# A nanobody interface on the Cu/Ag efflux protein CusF

The binder covers a short helix and a neighbouring strand near the C terminus of CusF, a Cu/Ag efflux protein from Alcaligenaceae. This surface combines hydrophobic side chains, a glutamate and accessible backbone groups. Every structure and binding outcome described here is computed, and none has been measured.

The target sequence is: MMRTSAISAFFSFSLRCSAVMAAVAVPLAGVSQAAEPAVQAKASGEVRRVDAANGKVTIKHGAIPELELGAMTLVYRISPELIVLVKPGDNIRFTATRTDGQYWVIAID

The starting nanobody, of 115 residues, is: QVQLVESGGGLVQAGGSLRLSCAASGFTSSIKSMAWYRQAPGKEREWVAAINVATGYAKYADSVKGRFTISRDNAKNTVYLQMNSLKPEDTAVYYCYVYSTGDYWGQGTQVTVSA

Co-folded model of the target and the binder:
């Protein structure tokens, strides 16, 4: 139980997208339409290129049906705390999502 | 239970230095990376620095490159931010961030840099 983070009653699904840091904040409103969570998918792939300056990583991966992706090499957006975990040639397991037409890596195992 | 305890904030004159610390405890899985973020009044939170805990590989925001250094003491599960040549625009609440099996945020420590 985590009580020290005053800024987020945070859940592990929260996206690292800088635009969406919101915890589920609406506990009781009538029909509080929580936006449907963005689809998240676990995948594996080889890191082909790391562009730390622009927060991008290129990953060659198999199909990711949850995101409607075939086997391909795709450029993902990635946060600074995750990009320091990868280098070209790494084989990684990661969680991906698509938000506002962009693909993000949001977790690295 | 997981705790992040930040310290080292305070008031300092422009040109001065501060060292922030964030002690992490209660993690049952390996900490993979640690980072510092900051938020000035009326602005969005912004990333400052990040470090790969295993290798020590670090990255910095352009606005702090050459002035700030992130480091880690593995024996203490503690990350540091050495902030040199401080400017009034560095005034913000500084938040420790830990990546392990998920995201963990500290409560923040205030840094105020007077002209």

Numbering is sequential along each chain and follows no antibody scheme. In the starting model, the binder's CDR1 and CDR2 loops lie along the target helix, which spans P80 to L85, while its framework residues Y37 and W47 meet target E81 and P80, respectively. CDR3 also touches the helix, and both CDR1 and CDR3 reach target I108 in the strand. Each round mutates the best design so far and is judged against it.

## The hydrophobic face of the helix

Round 1 changes Y to F at position 99 in CDR3, where the tyrosine rests against target L82 and L85 and hydrogen-bonds to the backbone of I108. The prediction is reduced binding, so the tyrosine stays. F99 keeps both leucine contacts, and the binder shifts to engage target R3. These gains apparently cannot replace the backbone bond lost with the hydroxyl.

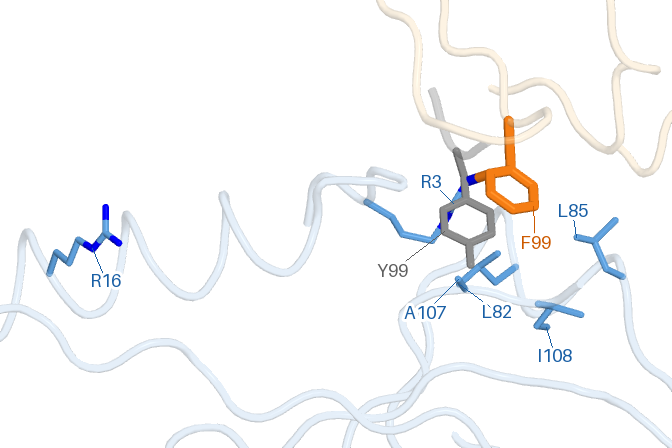
Y to F at position 99, with the old side chain gray, the new one orange, and target residues including R3, L82, L85 and I108 blue. Throughout, dashed lines are the polar contacts of just the one model drawn; only those that persist from model to model count as bonds in the text.

Round 2 changes Y to M at position 99, replacing the same link between helix and strand. With methionine present, the binder's hold is expected to loosen, and the mutation is dropped. The binder moves, leaving M99 in contact with target L82 alone. A flexible chain probably cannot match the ring's broad surface or its hydrogen bond.

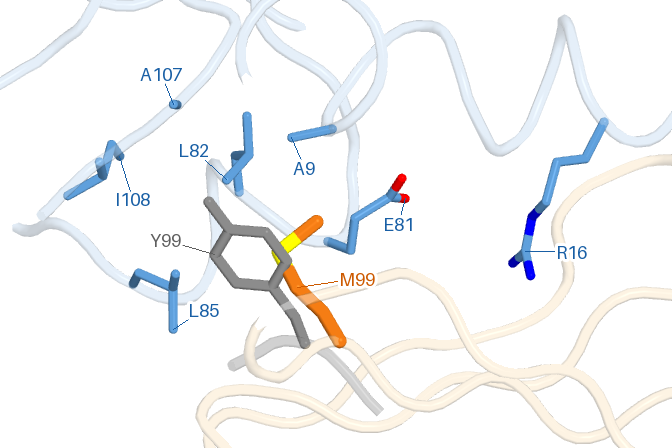
Y to M at position 99, with target L82, L85 and I108.

Round 3 changes Y to I at position 57 in CDR2, where the ring lies against target V84. This mutation strongly disfavors predicted binding and is discarded. The binder settles differently, and I57 finds no lasting contact. Isoleucine is hydrophobic, but its shorter, branched side chain may simply fail to reach the valine.

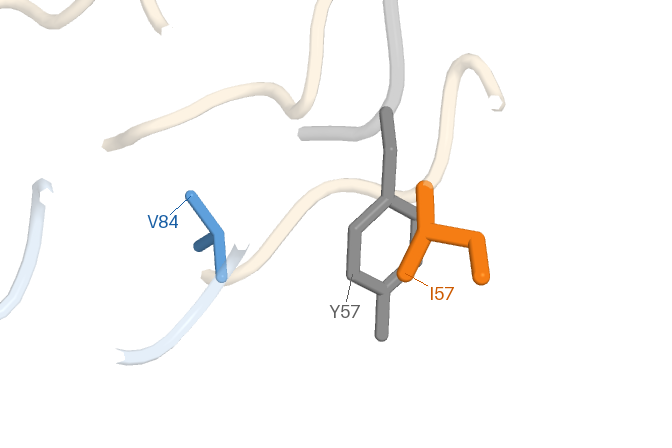
Y to I at position 57, with target V84.

Round 4 changes K to I at position 59 in CDR2, where the lysine touches target A52 and V84. The resulting binder is predicted to grip more firmly and becomes the best design so far. In an adjusted orientation, I59 keeps those contacts and adds target P80. This nonpolar patch plausibly suits a compact hydrocarbon better than a flexible, charged chain.

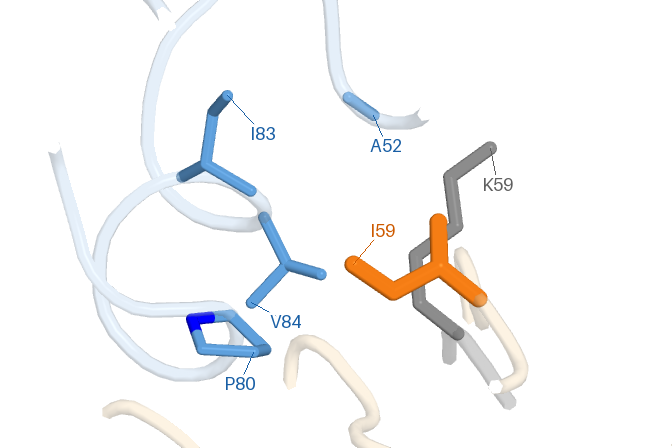
K to I at position 59, with target A52, P80, I83 and V84.

## The helix backbone and the charged rim

Round 5 changes D to V at position 103 in CDR3. The aspartate, paired with target R16 at the start, now only grazes target R3. Given valine, the model expects essentially unaltered binding, and D103 remains. V103 has no stable partner, suggesting that neither short side chain contributes much here.

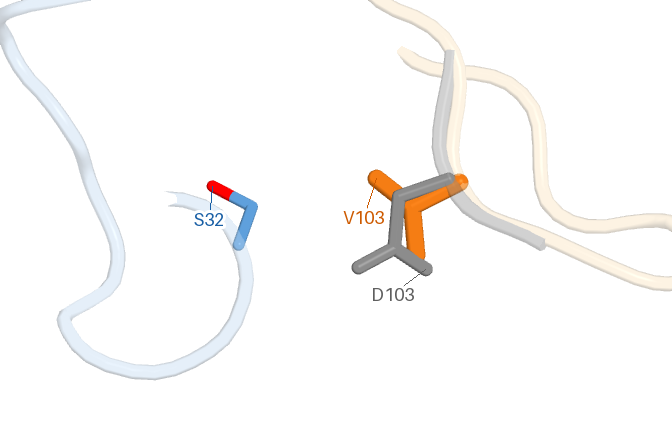
D to V at position 103, with target S32 and the old binder superimposed on the new pose.

Round 6 changes S to F at position 33 in CDR1, where the serine hydrogen-bonds to the backbone of target E81 and touches L85. The computed result is greatly reduced binding, so serine is retained. The variant cannot be placed reliably on the target. A likely cause is that a bulky ring crowds a close approach while removing its hydrogen bond.

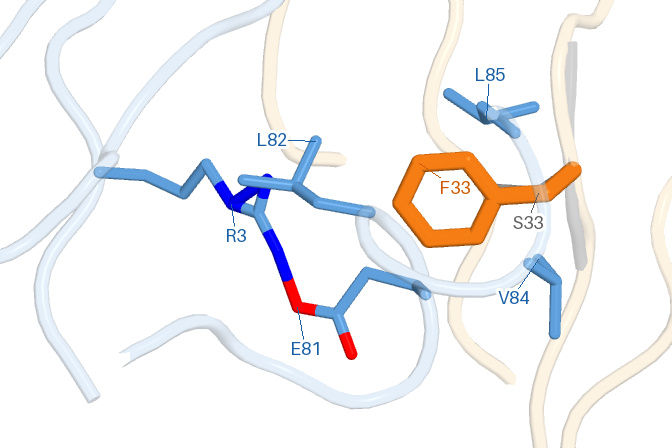
S to F at position 33, overlaid on the earlier design's pose, with target E81, L82, V84 and L85.

Round 7 changes Y to E at position 97 in CDR3, where the tyrosine leans on target E81 and hydrogen-bonds to R3. With glutamate present, the predicted hold stays about the same, and the mutation is not adopted. E97 still touches target E81 in a shifted complex, where both it and binder D103 bring negative charge close to that residue. The contacts do not explain why this is tolerated.

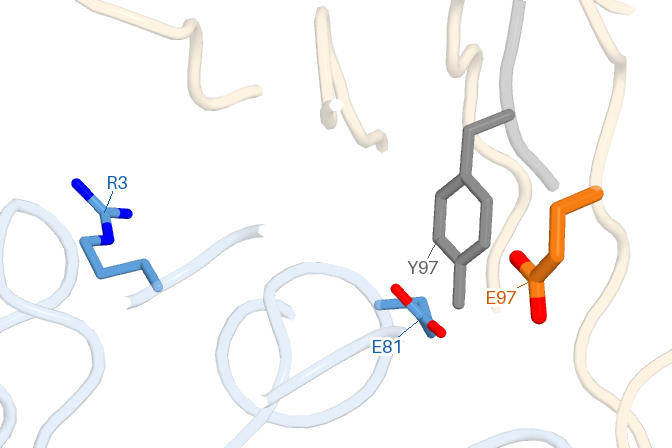
Y to E at position 97, with target R3 and E81.

Round 8 changes N to T at position 52 in CDR2, where the asparagine touches target V84 and hydrogen-bonds to its backbone. In the model, this mutation strongly disfavors binding, and N52 stays. T52 preserves the contact but loses the bond, probably because its hydroxyl has less reach than the amide. Binder D103 also comes near the like charge of target E81, which may add to the cost.

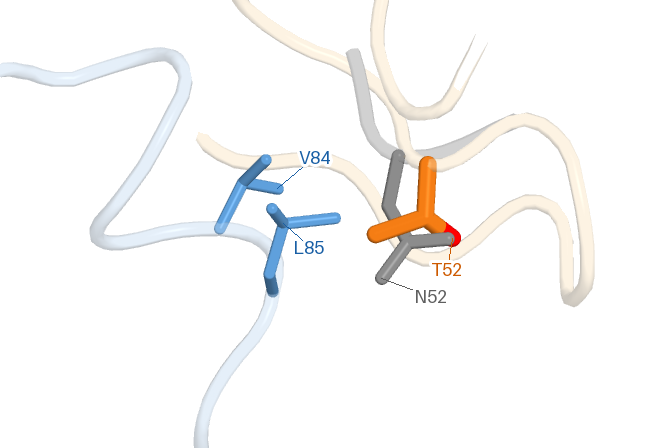
N to T at binder position 52, with target V84 and L85.

Round 9 changes S to W at position 33, again replacing the serine that meets target L85 and the E81 backbone. This yields a binder predicted to grip far less firmly, and it is set aside. No dependable arrangement of the complex emerges. As with phenylalanine, the ring is presumably too large for the space.

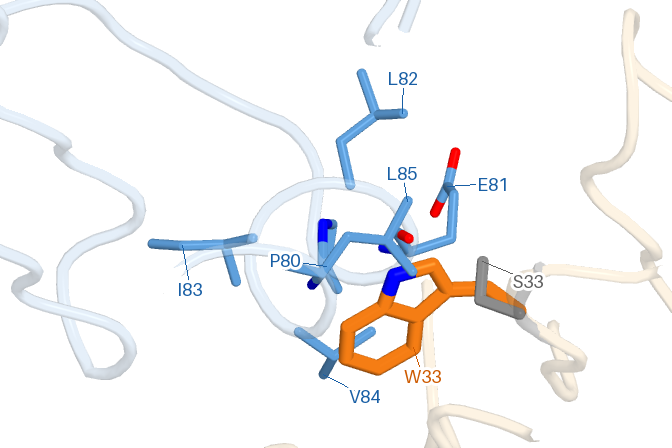
S to W at position 33, overlaid on the earlier design's pose, with target P80 to L85.

## CDR3 between helix and strand

Round 10 changes D to R at position 103, where the aspartate merely brushes target R3. Given arginine, the model expects improved binding, and R103 joins I59 in the best design so far. The new side chain hydrogen-bonds to the backbone of target I106 in the strand. Since valine removes the negative charge without predicted benefit, the gain probably depends on arginine's long reach and positive, hydrogen-donating tip.

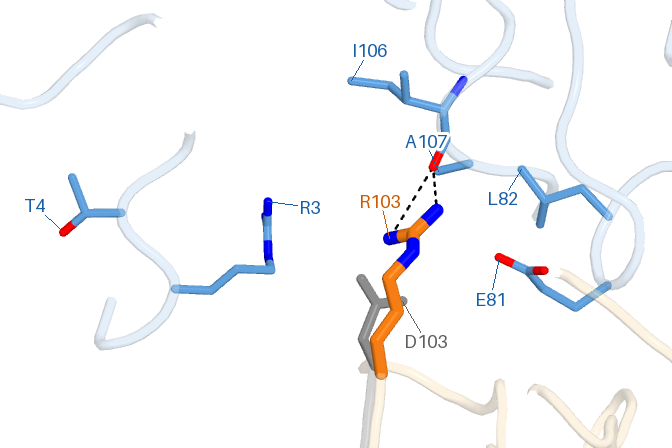
D to R at position 103, with target R3, E81 and I106.

Round 11 changes Y to L at position 97, where the tyrosine now both touches and hydrogen-bonds to target E81. The prediction is enhanced binding, and L97 is carried forward. Leucine keeps the contact without the bond, while binder R103 gains a hydrogen bond to target S79. A smaller, neutral neighbour may let the arginine settle more favorably.

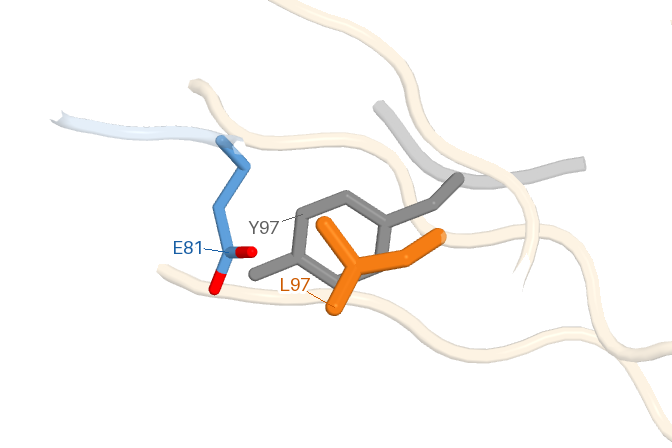
Y to L at position 97, with target E81.

Round 12 changes Y to H at position 99, whose tyrosine still spans target L82, L85 and the I108 backbone. With histidine present, the hold is predicted to loosen greatly, so Y99 is kept. H99 touches only target L82, and binder R103 loses its bonds to target S79 and I106. Together with the earlier substitutions, this suggests that the full length of tyrosine, hydroxyl included, helps to position CDR3.

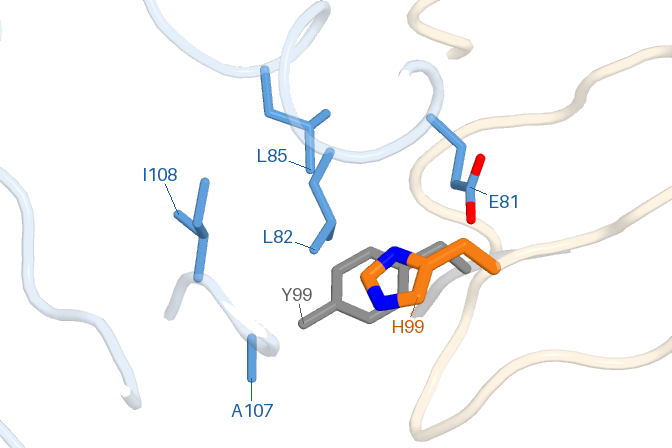
Y to H at position 99, with target L82, L85 and I108.

## CDR2 and CDR1 along the helix

Round 13 changes Y to R at position 57, where the ring covers target V84. The mutation has a roughly neutral influence on predicted binding and is not retained. R57 maintains that contact and adds hydrogen bonds to the backbone of target V84 and V86. The cost of ordering and desolvating a long, charged chain may offset these bonds.

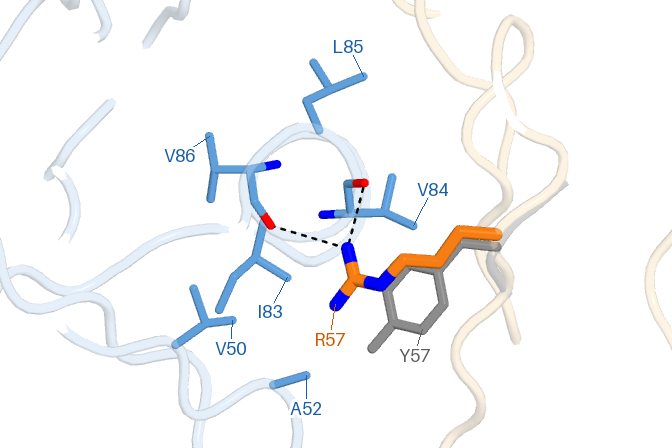
Y to R at position 57, with target A52, V84 and V86.

Round 14 changes Y to F at position 57, removing the hydroxyl from the ring beside target V84. The modelled binder grips about as firmly as the best design so far, which keeps its tyrosine. F57 still lies against the valine. Reaching this residue seems to be what matters, since tyrosine, phenylalanine and arginine all do so and isoleucine does not.

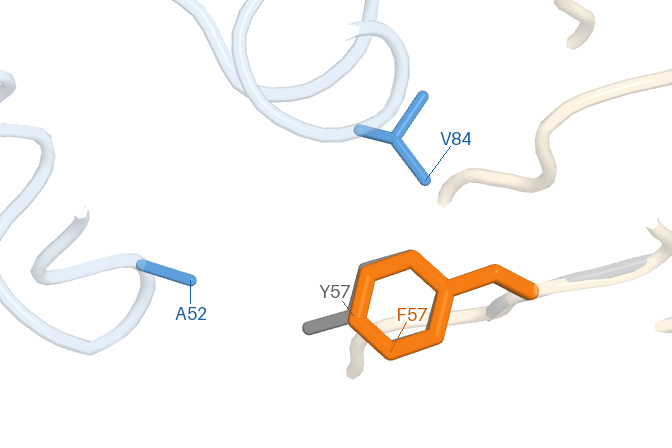
Y to F at position 57, with target A52 and V84.

Round 15 changes A to F at position 50 in CDR2, where the methyl group sits against target P80. Given phenylalanine, the model expects greatly diminished binding, and alanine stays. F50 touches target P80, E81 and V84, but binder S33 loses target L85 and binder I59 loses target A52. The ring appears to act as a wedge, making contacts at its neighbours' expense.

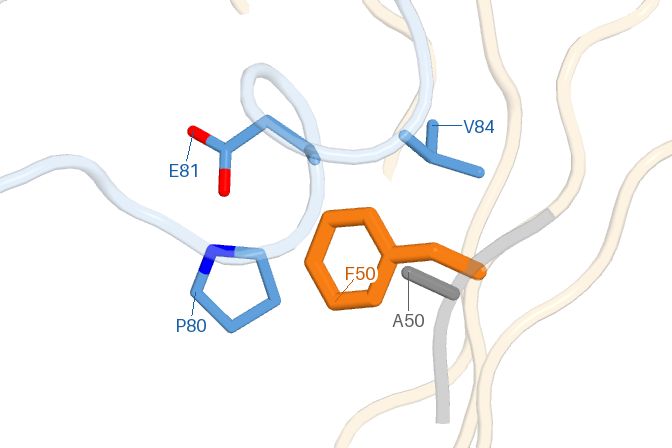
A to F at position 50, with target P80, E81 and V84.

Round 16 repeats S to F at position 33, now alongside L97 and R103, with the serine still meeting target L85 and the E81 backbone. The prediction is sharply reduced binding, and the mutation is rejected. This time F33 contacts target E81, L82, V84 and L85, but without the backbone bond. Binder Y37 gains nonpolar contact with target E81, and binder A50 trades target P80 for E81 and V84. Meanwhile, binder N52 no longer rests against target V84, nor I59 against target A52. The added bulk probably disturbs the fit along the helix.

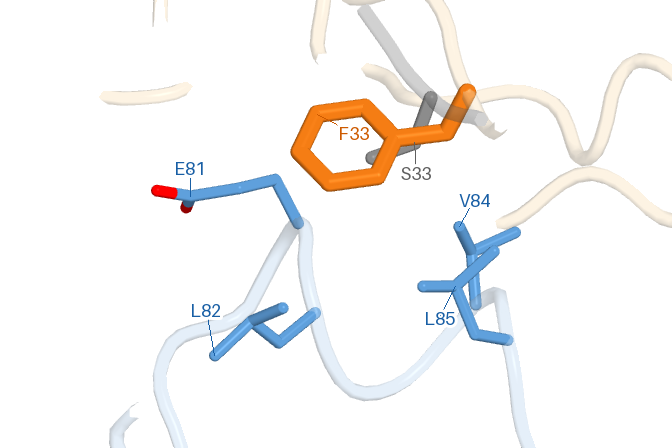
S to F at position 33, with target E81, L82, V84 and L85.

## The interface as a whole

The best design overall comes from round 11 and combines K to I at position 59, Y to L at position 97 and D to R at position 103. Its predicted binding is far better than that of the starting nanobody, and its interface is modelled with confidence.

Its sequence is: QVQLVESGGGLVQAGGSLRLSCAASGFTSSIKSMAWYRQAPGKEREWVAAINVATGYAIYADSVKGRFTISRDNAKNTVYLQMNSLKPEDTAVYYCLVYSTGRYWGQGTQVTVSA

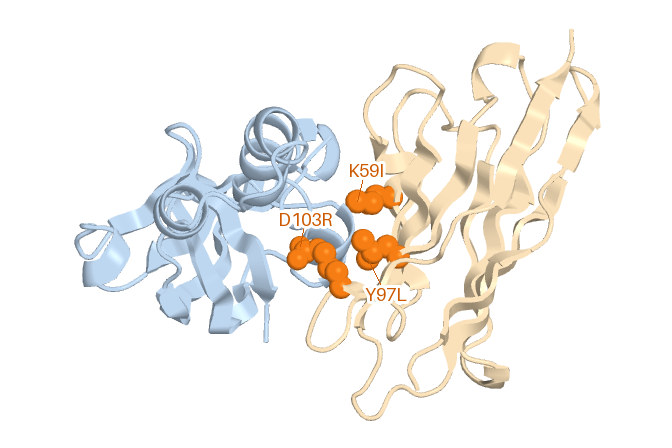
The final complex, with the target pale blue, the binder pale orange and the side chains that differ from the start as orange spheres.

The predictions favor a binder that covers the target's hydrophobic helix while hydrogen-bonding to exposed backbone. Binder S33 and N52 bond to the helix at E81 and V84, while binder K32 and Y99 touch target L85 and bond to the strand at I108. The framework residues Y37 and W47 keep their contacts, although they, like K32, remain untested by mutation.

Around this core, the models favor isoleucine at position 59 for the nonpolar patch, and a side chain at position 57 long enough to reach target V84. They prefer leucine at position 97 alongside arginine at position 103, which in the final model hydrogen-bonds to target S79 and the I106 backbone and forms a salt bridge with E81. They disfavor large rings at positions 33 and 50, isoleucine at position 57, and replacements that give up the backbone bonds of binder S33, N52 or Y99, even when new contacts appear in exchange.